User: The target is a C_GCAxxG_C_C family protein from Desulfuromonadales: MPTKKALSAYRSGKQNCAQSLYSGFQELLQLPGEIIESARKLGGGKAEEGRCGALHAALDLSQREETKEQLRSSFERRAGSQQCREIRNRKLLNCTECVELAAQVLSRNEHSHDEEE
The starting antibody Fv is: VH: DVQLQESGPSLVKPSQTLSLTCSVTGDSITSGYWSWIRKFPGNRLEYMGYVSSDGKTAYNPSLKSRISITRDTSKNQYYLDLNSVTTEDTATYYCANRKLDYWGQGTLVTVSA VL: DIVLTQSPATLSVTPGNSVSLSCRASQSSIKYEHWYQQKSHESPRLLIKAGKPSSSGIPSRFSGSGSGTDFTLSINSVETEDFGMYFCQQFNLNLVTFGGGTKLEIK

Backbone model:
């Protein structure tokens, strides 16, 4: 559910990858709309240290260090980097796939075993 | 205008399963997330878990394999089963939506021999 | 996991006076606090949603404030109908965390 919602938000063309991550988890976390709007400025590698916006939002939403470590390592392994510019240069994953990866890792490590994505 | 109403026994013996029903009107349980919460003597609230719009669940780790939350979409009801109860499970049980802005009236369940 | 610690456990106040109820989170994660009032034999009532009144029906004497790990519910000029339990609450990814509660009682 959260992964599908994040992808839908991104594919709408109206939200960047960070906003899409927050939108995907909005109902579960009851996030106010202002956090999603504020995330507009995180697009295009504007997050801390040039971090991918989807990764940044997923790290911000995660509550366990194990999940944060898996987010970082999954991006290193599958996207080739945690940084937006390098991900785009290596072209291992596109932006939609980065949104999907971030949402899936966050969902699997923070949700119950019954969660399916 | 959403309404939730708990039903079930008020007395359960130790080691048995506590089973409660939440009947929902004014919204479909196939939309959103639906929760169980309990309040212990002494006024401590504990979130027990939820069932989502597509039937997926999440449970408080303190309840582990003792808890099951299920639903019947044709009746617009969802259910709590809590296995192997002890006197420490005596509480008022509430159903509520995920936003926690709509709550049932609560039902006191006493676990006693 | 996040723990919400409310203080004081009990607060005695004369009607007409103002009070502040404290809620402290064990870590600074999702920063939006919610507050509930529960009177005897009633279900919890959402007063403050993400730091703001939950609806226009919430009396203006109730307000939420705070950031980081420290949050406050303020009640200006307490009325006799305000006595009862108050809980702070935060949403987690798969759970909801409640504070231990503050009982507001007549002095």
């Amino acid at each position: 559910m959260p992964t599908k919602k994040a992808l839908s938000a991104y594919r709408s063309g109206k939200q960047n990858c960070a906003q899409s991550l927050y939108s995907g988890f909005q109902e579960l976390l009851q996030l106010p709309g202002e956090i999603i709007e504020s995330a507009r400025k995180l697009g295009g590698g504007k997050a801390e240290e040039g971090r991918c916006g989807a990764l940044h939002a997923a790290l911000d939403l995660s509550q366990r260090e194990e999940t944060k470590e898996q987010l970082r390592s999954s991006f290193e392994r599958r996207a080739g980097s945690q940084q937006c510019r390098e991900i785009r240069n290596r072209k291992l994953l596109n932006c939609t796939e980065c949104v999907e990866l971030a949402a899936q890792v966050l969902s699997r490590n923070e949700h119950s075993h019954d969660e399916e994505e | 205008d959403v309404q939730l109403q708990e039903s079930g026994p008020s007395l359960v013996k130790p080691s048995q399963t506590l089973s409660l029903t939440c009947s929902v009107t004014g919204d479909s349980i196939t939309s959103g997330y639906w929760s169980w919460i309990r309040k212990f003597p002494g006024n401590r609230l504990e979130y027990m878990g939820y069932v989502s719009s597509d039937g997926k669940t999440a449970y408080n780790p303190s309840l582990k394999s003792r808890i099951s939350i299920t639903r019947d979409t044709s009746k617009n009801q969802y259910y709590l089963d809590l296995n192997s109860v002890t006197t420490e499970d005596t509480a008022t049980y509430y159903c509520a939506n995920r936003k926690l802005d709509y709550w049932g009236q609560g039902t006191l369940v006493t676990v006693s021999a | 996991d996040i723990v919400l610690t409310q203080s004081p456990a009990t607060l005695s106040v004369t009607p007409g006076n103002s009070v502040s109820l404290s809620c402290r989170a064990s870590q600074s994660s999702i920063k939006y606090e919610h507050w509930y009032q529960q009177k005897s034999h009633e279900s919890p009532r959402l007063l403050i949603k993400a730091g703001k009144p939950s609806s226009s029906g919430i009396p203006s004497r109730f307000s939420g404030s705070g950031s980081g790990t420290d949050f406050t519910l303020s009640i200006n000029s307490v009325e006799t109908e305000d006595f009862g339990m108050y809980f702070c609450q935060q949403f987690n990814l798969n759970l909801v965390t409640f504070g231990g509660g503050t009982k507001l009682e007549i002095k």
How does it sit?

Advisor: All structures and outcomes here come from prediction, not experiment. Numbering is sequential along each chain. Heavy Y33, Y50 and R98 gather around target L28, while light F91 lies against target L29 and Q30. Light L93 meets target F25, L29, L106 and E110, and light K52 pairs with target E34.

User: Would you keep or drop heavy G32->S, S53->Y and D54->N?

Advisor: Drop them; predicted binding suffers badly. These positions lay near target E27 and M1. The variant cannot be placed reliably, so contacts offer no explanation.

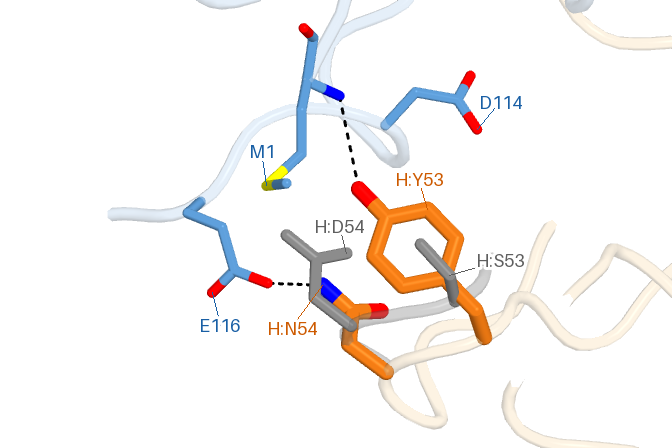
Heavy S53->Y and D54->N near target M1, D114 and E116, with old side chains gray, new ones orange and target residues blue. Throughout, dashed lines are the polar contacts of just the one model drawn; the text follows the consensus of the predictions, so the two can differ.

User: Do heavy D54->E with light F91->S and L93->I make a stronger partner?

Advisor: Yes, a stronger one in prediction, and it becomes the working design. Replacing the ring with serine lets light 91 hydrogen-bond to target Q30 and, through its backbone, Q63. Light I93 keeps the greasy contacts and adds target H111, while heavy E54 stays against target M1. The new polar bonds plausibly help, though no substitution is isolated.

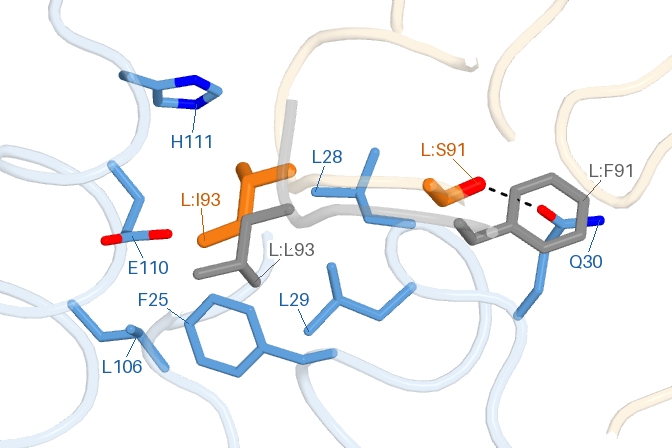
Light L93->I and F91->S with target F25, L29, Q30, L106 and H111.

User: Is heavy E54->N with light S91->N, I93->V and N94->Q a downgrade?

Advisor: Yes, a predicted downgrade. The shorter light V93 leaves target F25, L29 and L106, probably sacrificing hydrophobic burial. Light 91 loses its bond to target Q63, and light 94 its bonds to target E110 and H111. Heavy 54 still touches target M1.

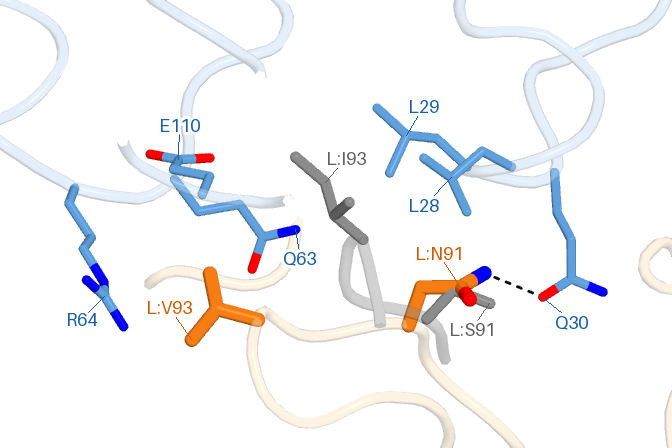
Light I93->V and S91->N near target L29, Q30, R64 and E110, with the old binder laid onto the new pose.

User: Keep or drop heavy G32->E and L100->Y with light N94->A?

Advisor: Either way; modelled binding hardly shifts, so the working design stays. Heavy Y100 gains contact with target Q30, but heavy E32 puts negative charge beside target E27, and light A94 forfeits the bonds to target E110 and H111. These effects may cancel, or each may be small.

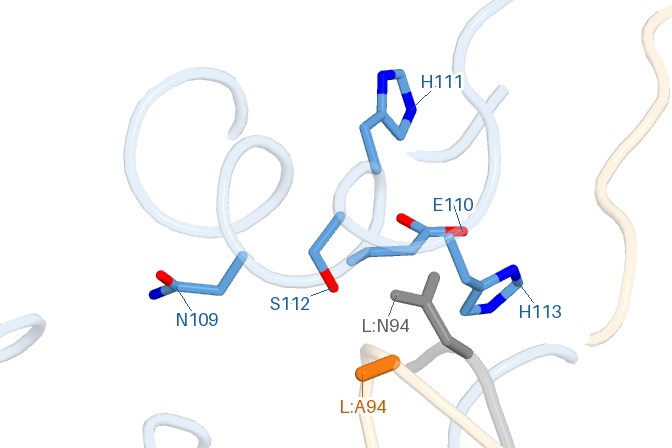
Light N94->A beside target E110, H111 and S112.

User: Do heavy G32->N and E54->R with light A50->P give a stronger partner?

Advisor: No, a much weaker one is predicted. Heavy R54 still touches target M1 but brings positive charge near target K4, a likely repulsion. Heavy N32 still grazes target E27, and light P50 still meets target P32.

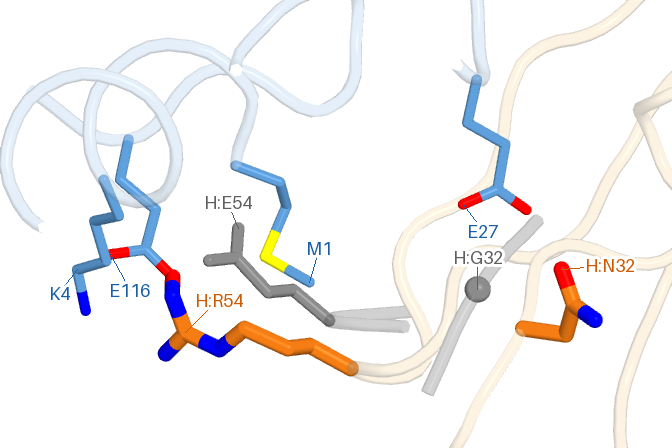
Heavy E54->R and G32->N near target M1, K4 and E27.

User: Are light Q89->Y, S91->W and N92->Y a downgrade?

Advisor: Yes, a steep predicted downgrade, with no trustworthy pose. Light Q89 and S91 both hydrogen-bonded to target Q30, and three aromatic rings may simply crowd that area.

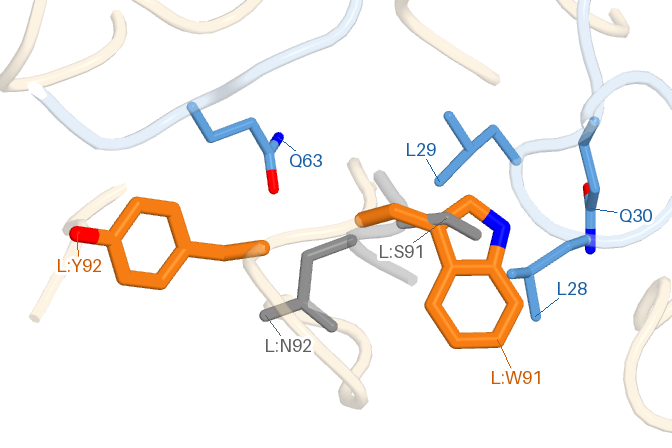
Light S91->W and N92->Y near target L28, L29, Q30 and Q63.

User: Would you keep heavy S53->D with light N92->S and V96->A?

Advisor: Keep them; predicted binding improves, making this the working design. Heavy 53 goes from grazing target M1 to hydrogen-bonding its backbone, and heavy Y33 bonds there too. The smaller light residues contribute little contact but may make room, since light S91 now nestles against target Q30.

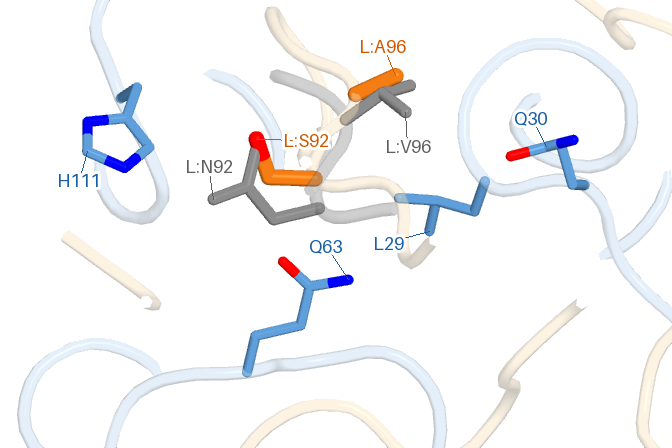
Light N92->S and V96->A near target L29, Q30 and Q63.

User: Do heavy A58->G with light K31->G and S91->F make a stronger partner?

Advisor: No, a weaker one by prediction. Light 31 loses its salt bridge to target D60, and light 91 its hydrogen bond to target Q30. The pose moves and the bonds to target M1 disappear, while heavy G58 only brushes target H113.

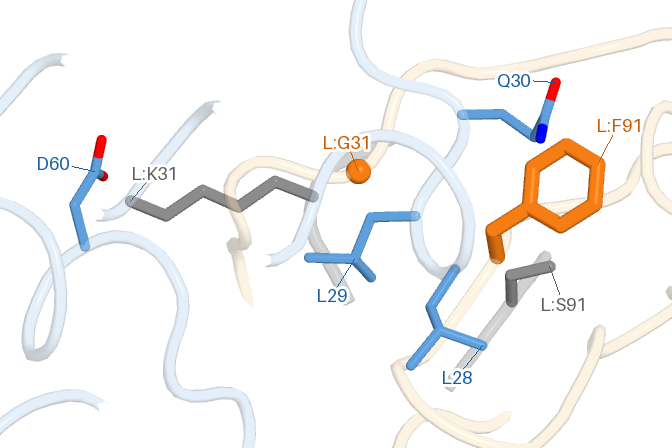
Light S91->F and K31->G near target L29, Q30 and D60.

User: Are light S29->T, S54->A and N94->Q a downgrade?

Advisor: No, a lateral move in prediction, and not carried forward. Light T29 preserves the hydroxyl and the bond to target Q63's backbone. Light 54 stays off the interface, and light 94 exchanges contact with target H113 for a faint touch on H111.

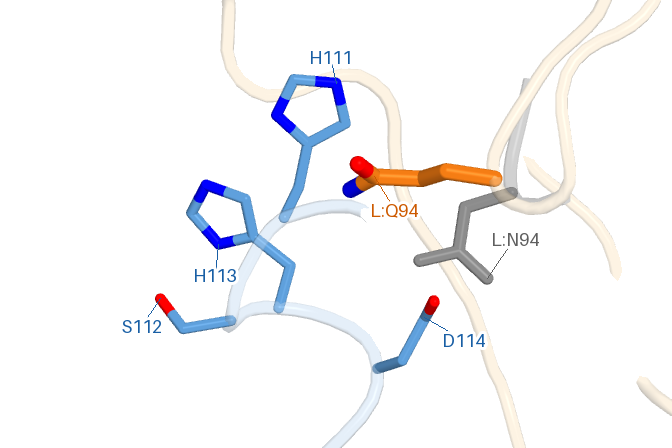
Light N94->Q beside target H111, S112 and H113.

User: Keep or drop heavy Y33->G and T57->A with light Y32->L?

Advisor: Drop them; predicted binding falls sharply and no dependable pose emerges. Heavy Y33 covered target E27 and L28, light Y32 covered target L31 and P32, and heavy T57 touched target E116. Losing two broad rings probably removes much of the support.

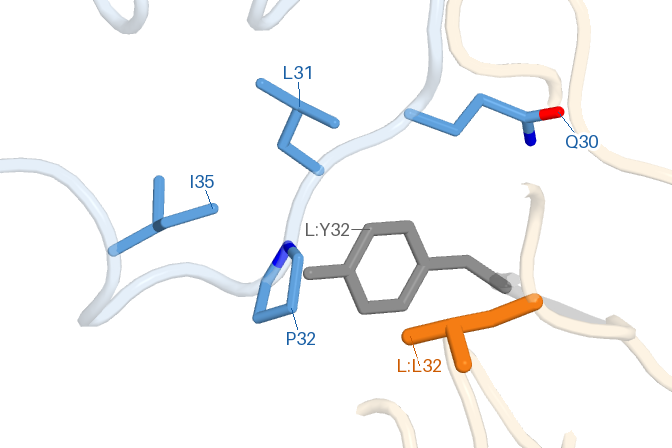
Light Y32->L near target L31, P32 and I35, with the variant laid onto the earlier pose.

User: Do light S29->T, E33->V, N94->Q and L95->T give a stronger partner?

Advisor: Yes, a stronger predicted partner, and the new working design. Light Q94 now rests on target H111 and bonds to S112's backbone. Light T29 keeps its bond to target Q63, and light Q27 and Q90 add theirs. Since light T29 and Q94 appeared in an earlier neutral round, light V33 or T95 may help by shaping the loops, though neither steadily touches the target.

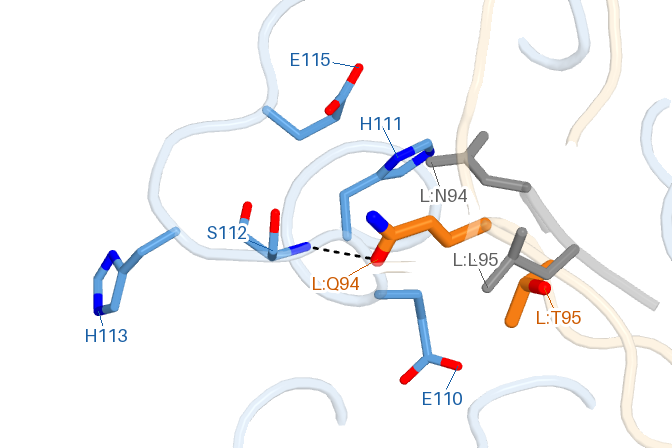
Light N94->Q and L95->T near target H111, S112 and H113.

User: Is heavy D53->I with light K31->R and A50->L a downgrade?

Advisor: Yes, a large predicted downgrade, without a reliable pose. Isoleucine cannot make the salt bridge heavy D53 now has with target K5. Larger residues may also fit poorly at light 31, which paired with target D60, and light 50, which lay against target P32.

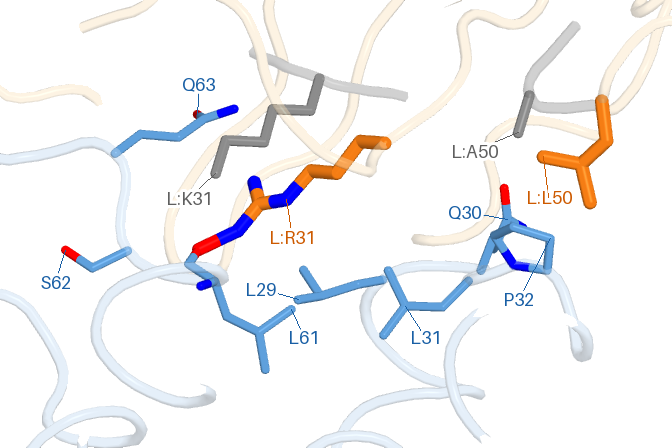
Light K31->R and A50->L near target L31, P32 and Q63.

User: Would you keep heavy K56->G with light T29->S and S91->A?

Advisor: Either way; computed binding holds level, and the working design stands. Heavy 56 lets go of target M1, while light S29 still bonds to target Q63. Light A91 loses the hydrogen bond to target Q30, but light H34 picks one up. Smallness at light 91 may matter more than the hydroxyl.

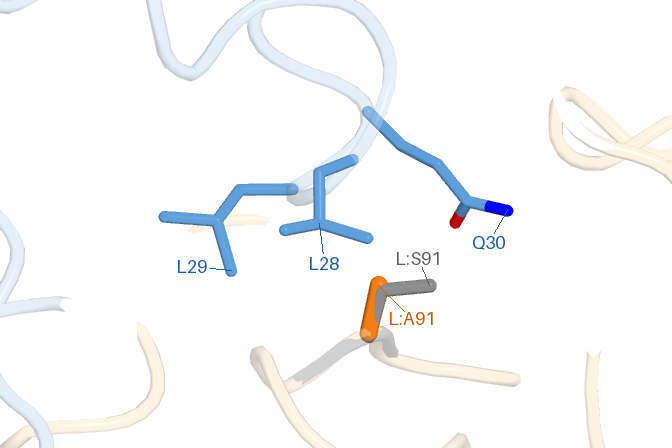
Light S91->A beside target L28, L29 and Q30.

User: Do heavy K56->L with light K52->H and S91->L make a stronger partner?

Advisor: No, a far weaker one is expected. Light H52 gives up the salt bridge to target E34, and the bulkier light L91 cannot bond its side chain to target Q30. Either could hurt. Heavy L56 stays on target M1.

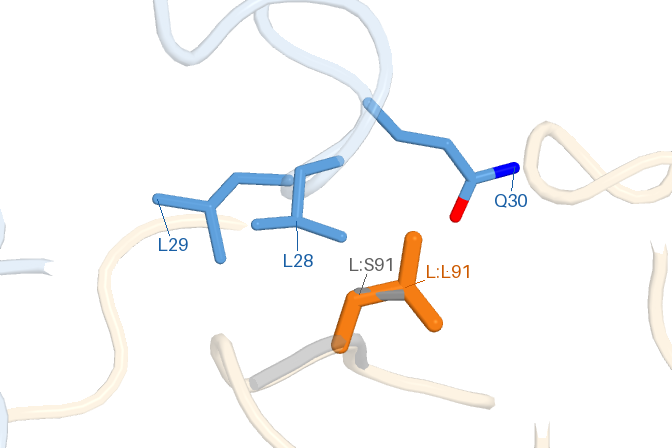
Light S91->L beside target L28, L29 and Q30.

User: Is heavy K56->T with light S91->R and Q94->H a downgrade?

Advisor: Yes, a severe one in prediction. Light H94 loses the bond to target S112, and heavy T56 scarcely reaches target M1. Light R91 keeps serine's bonds and adds one to target L28's backbone, so lost bonds there are not the explanation; its bulk might be.

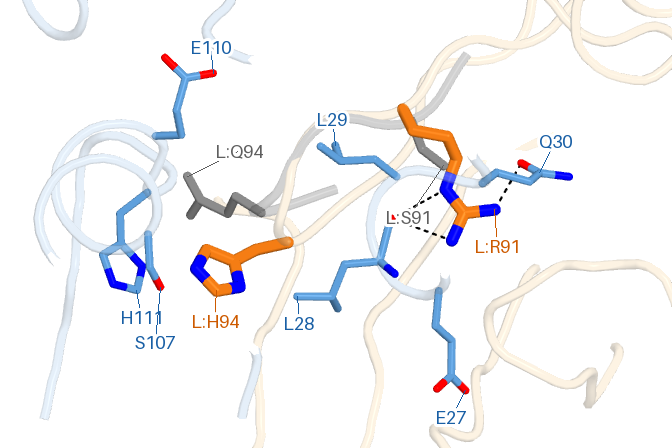
Light S91->R and Q94->H near target L28, Q30 and H111.

User: Keep or drop heavy Y33->M and R98->F with light Q89->W?

Advisor: Drop them; modelled binding suffers greatly. Heavy M33 retains only target E27, heavy F98 loses the hydrogen bond to target L28's backbone, and light W89 touches target Q30 without bonding. Greasy contact seems a poor replacement for these polar links.

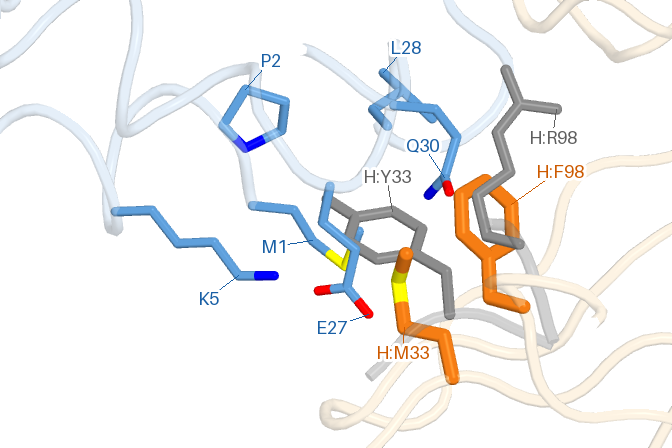
Heavy Y33->M and R98->F near target K5, E27 and L28.

User: Which design is best overall, and what does this target want?

Advisor: The best comes from round eleven, with a confidently modelled interface and predicted binding far better than the start: VH: DVQLQESGPSLVKPSQTLSLTCSVTGDSITSGYWSWIRKFPGNRLEYMGYVSDEGKTAYNPSLKSRISITRDTSKNQYYLDLNSVTTEDTATYYCANRKLDYWGQGTLVTVSA VL: DIVLTQSPATLSVTPGNSVSLSCRASQSTIKYVHWYQQKSHESPRLLIKAGKPSSSGIPSRFSGSGSGTDFTLSINSVETEDFGMYFCQQSSIQTATFGGGTKLEIK

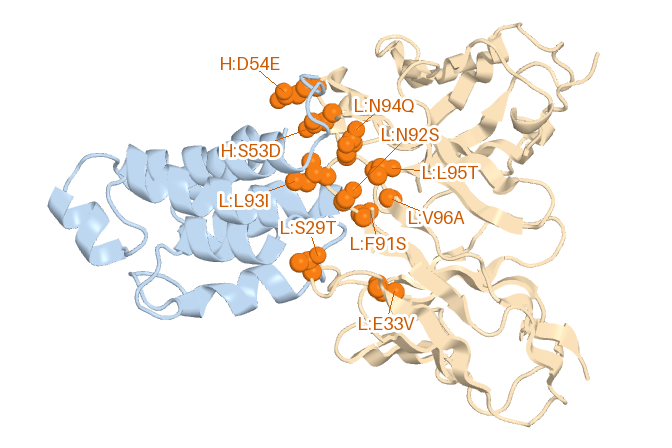
The final complex, target pale blue and binder pale orange, with side chains that differ from the start as orange spheres.

The predictions favor a close fit along target E27 to P32, with tyrosines at heavy 33 and light 32 and arginine at heavy 98. Around target Q30 they favor glutamine at light 89 and a small residue, serine or alanine, at light 91. Isoleucine at light 93 suits the hydrophobic patch of target F25, L29 and L106, while polar light Q27, T29 and Q90 hold target Q63.

At the edges they favor complementary charges: heavy D53 and E54 opposite target K5 and K4, and light K31 and K52 opposite target D60 and E34. Because substitutions come in groups, these preferences are inferences, but the predictions argue against bulk at light 89 and 91, positive charge near target K4, breaking the salt bridges and removing the two tyrosines.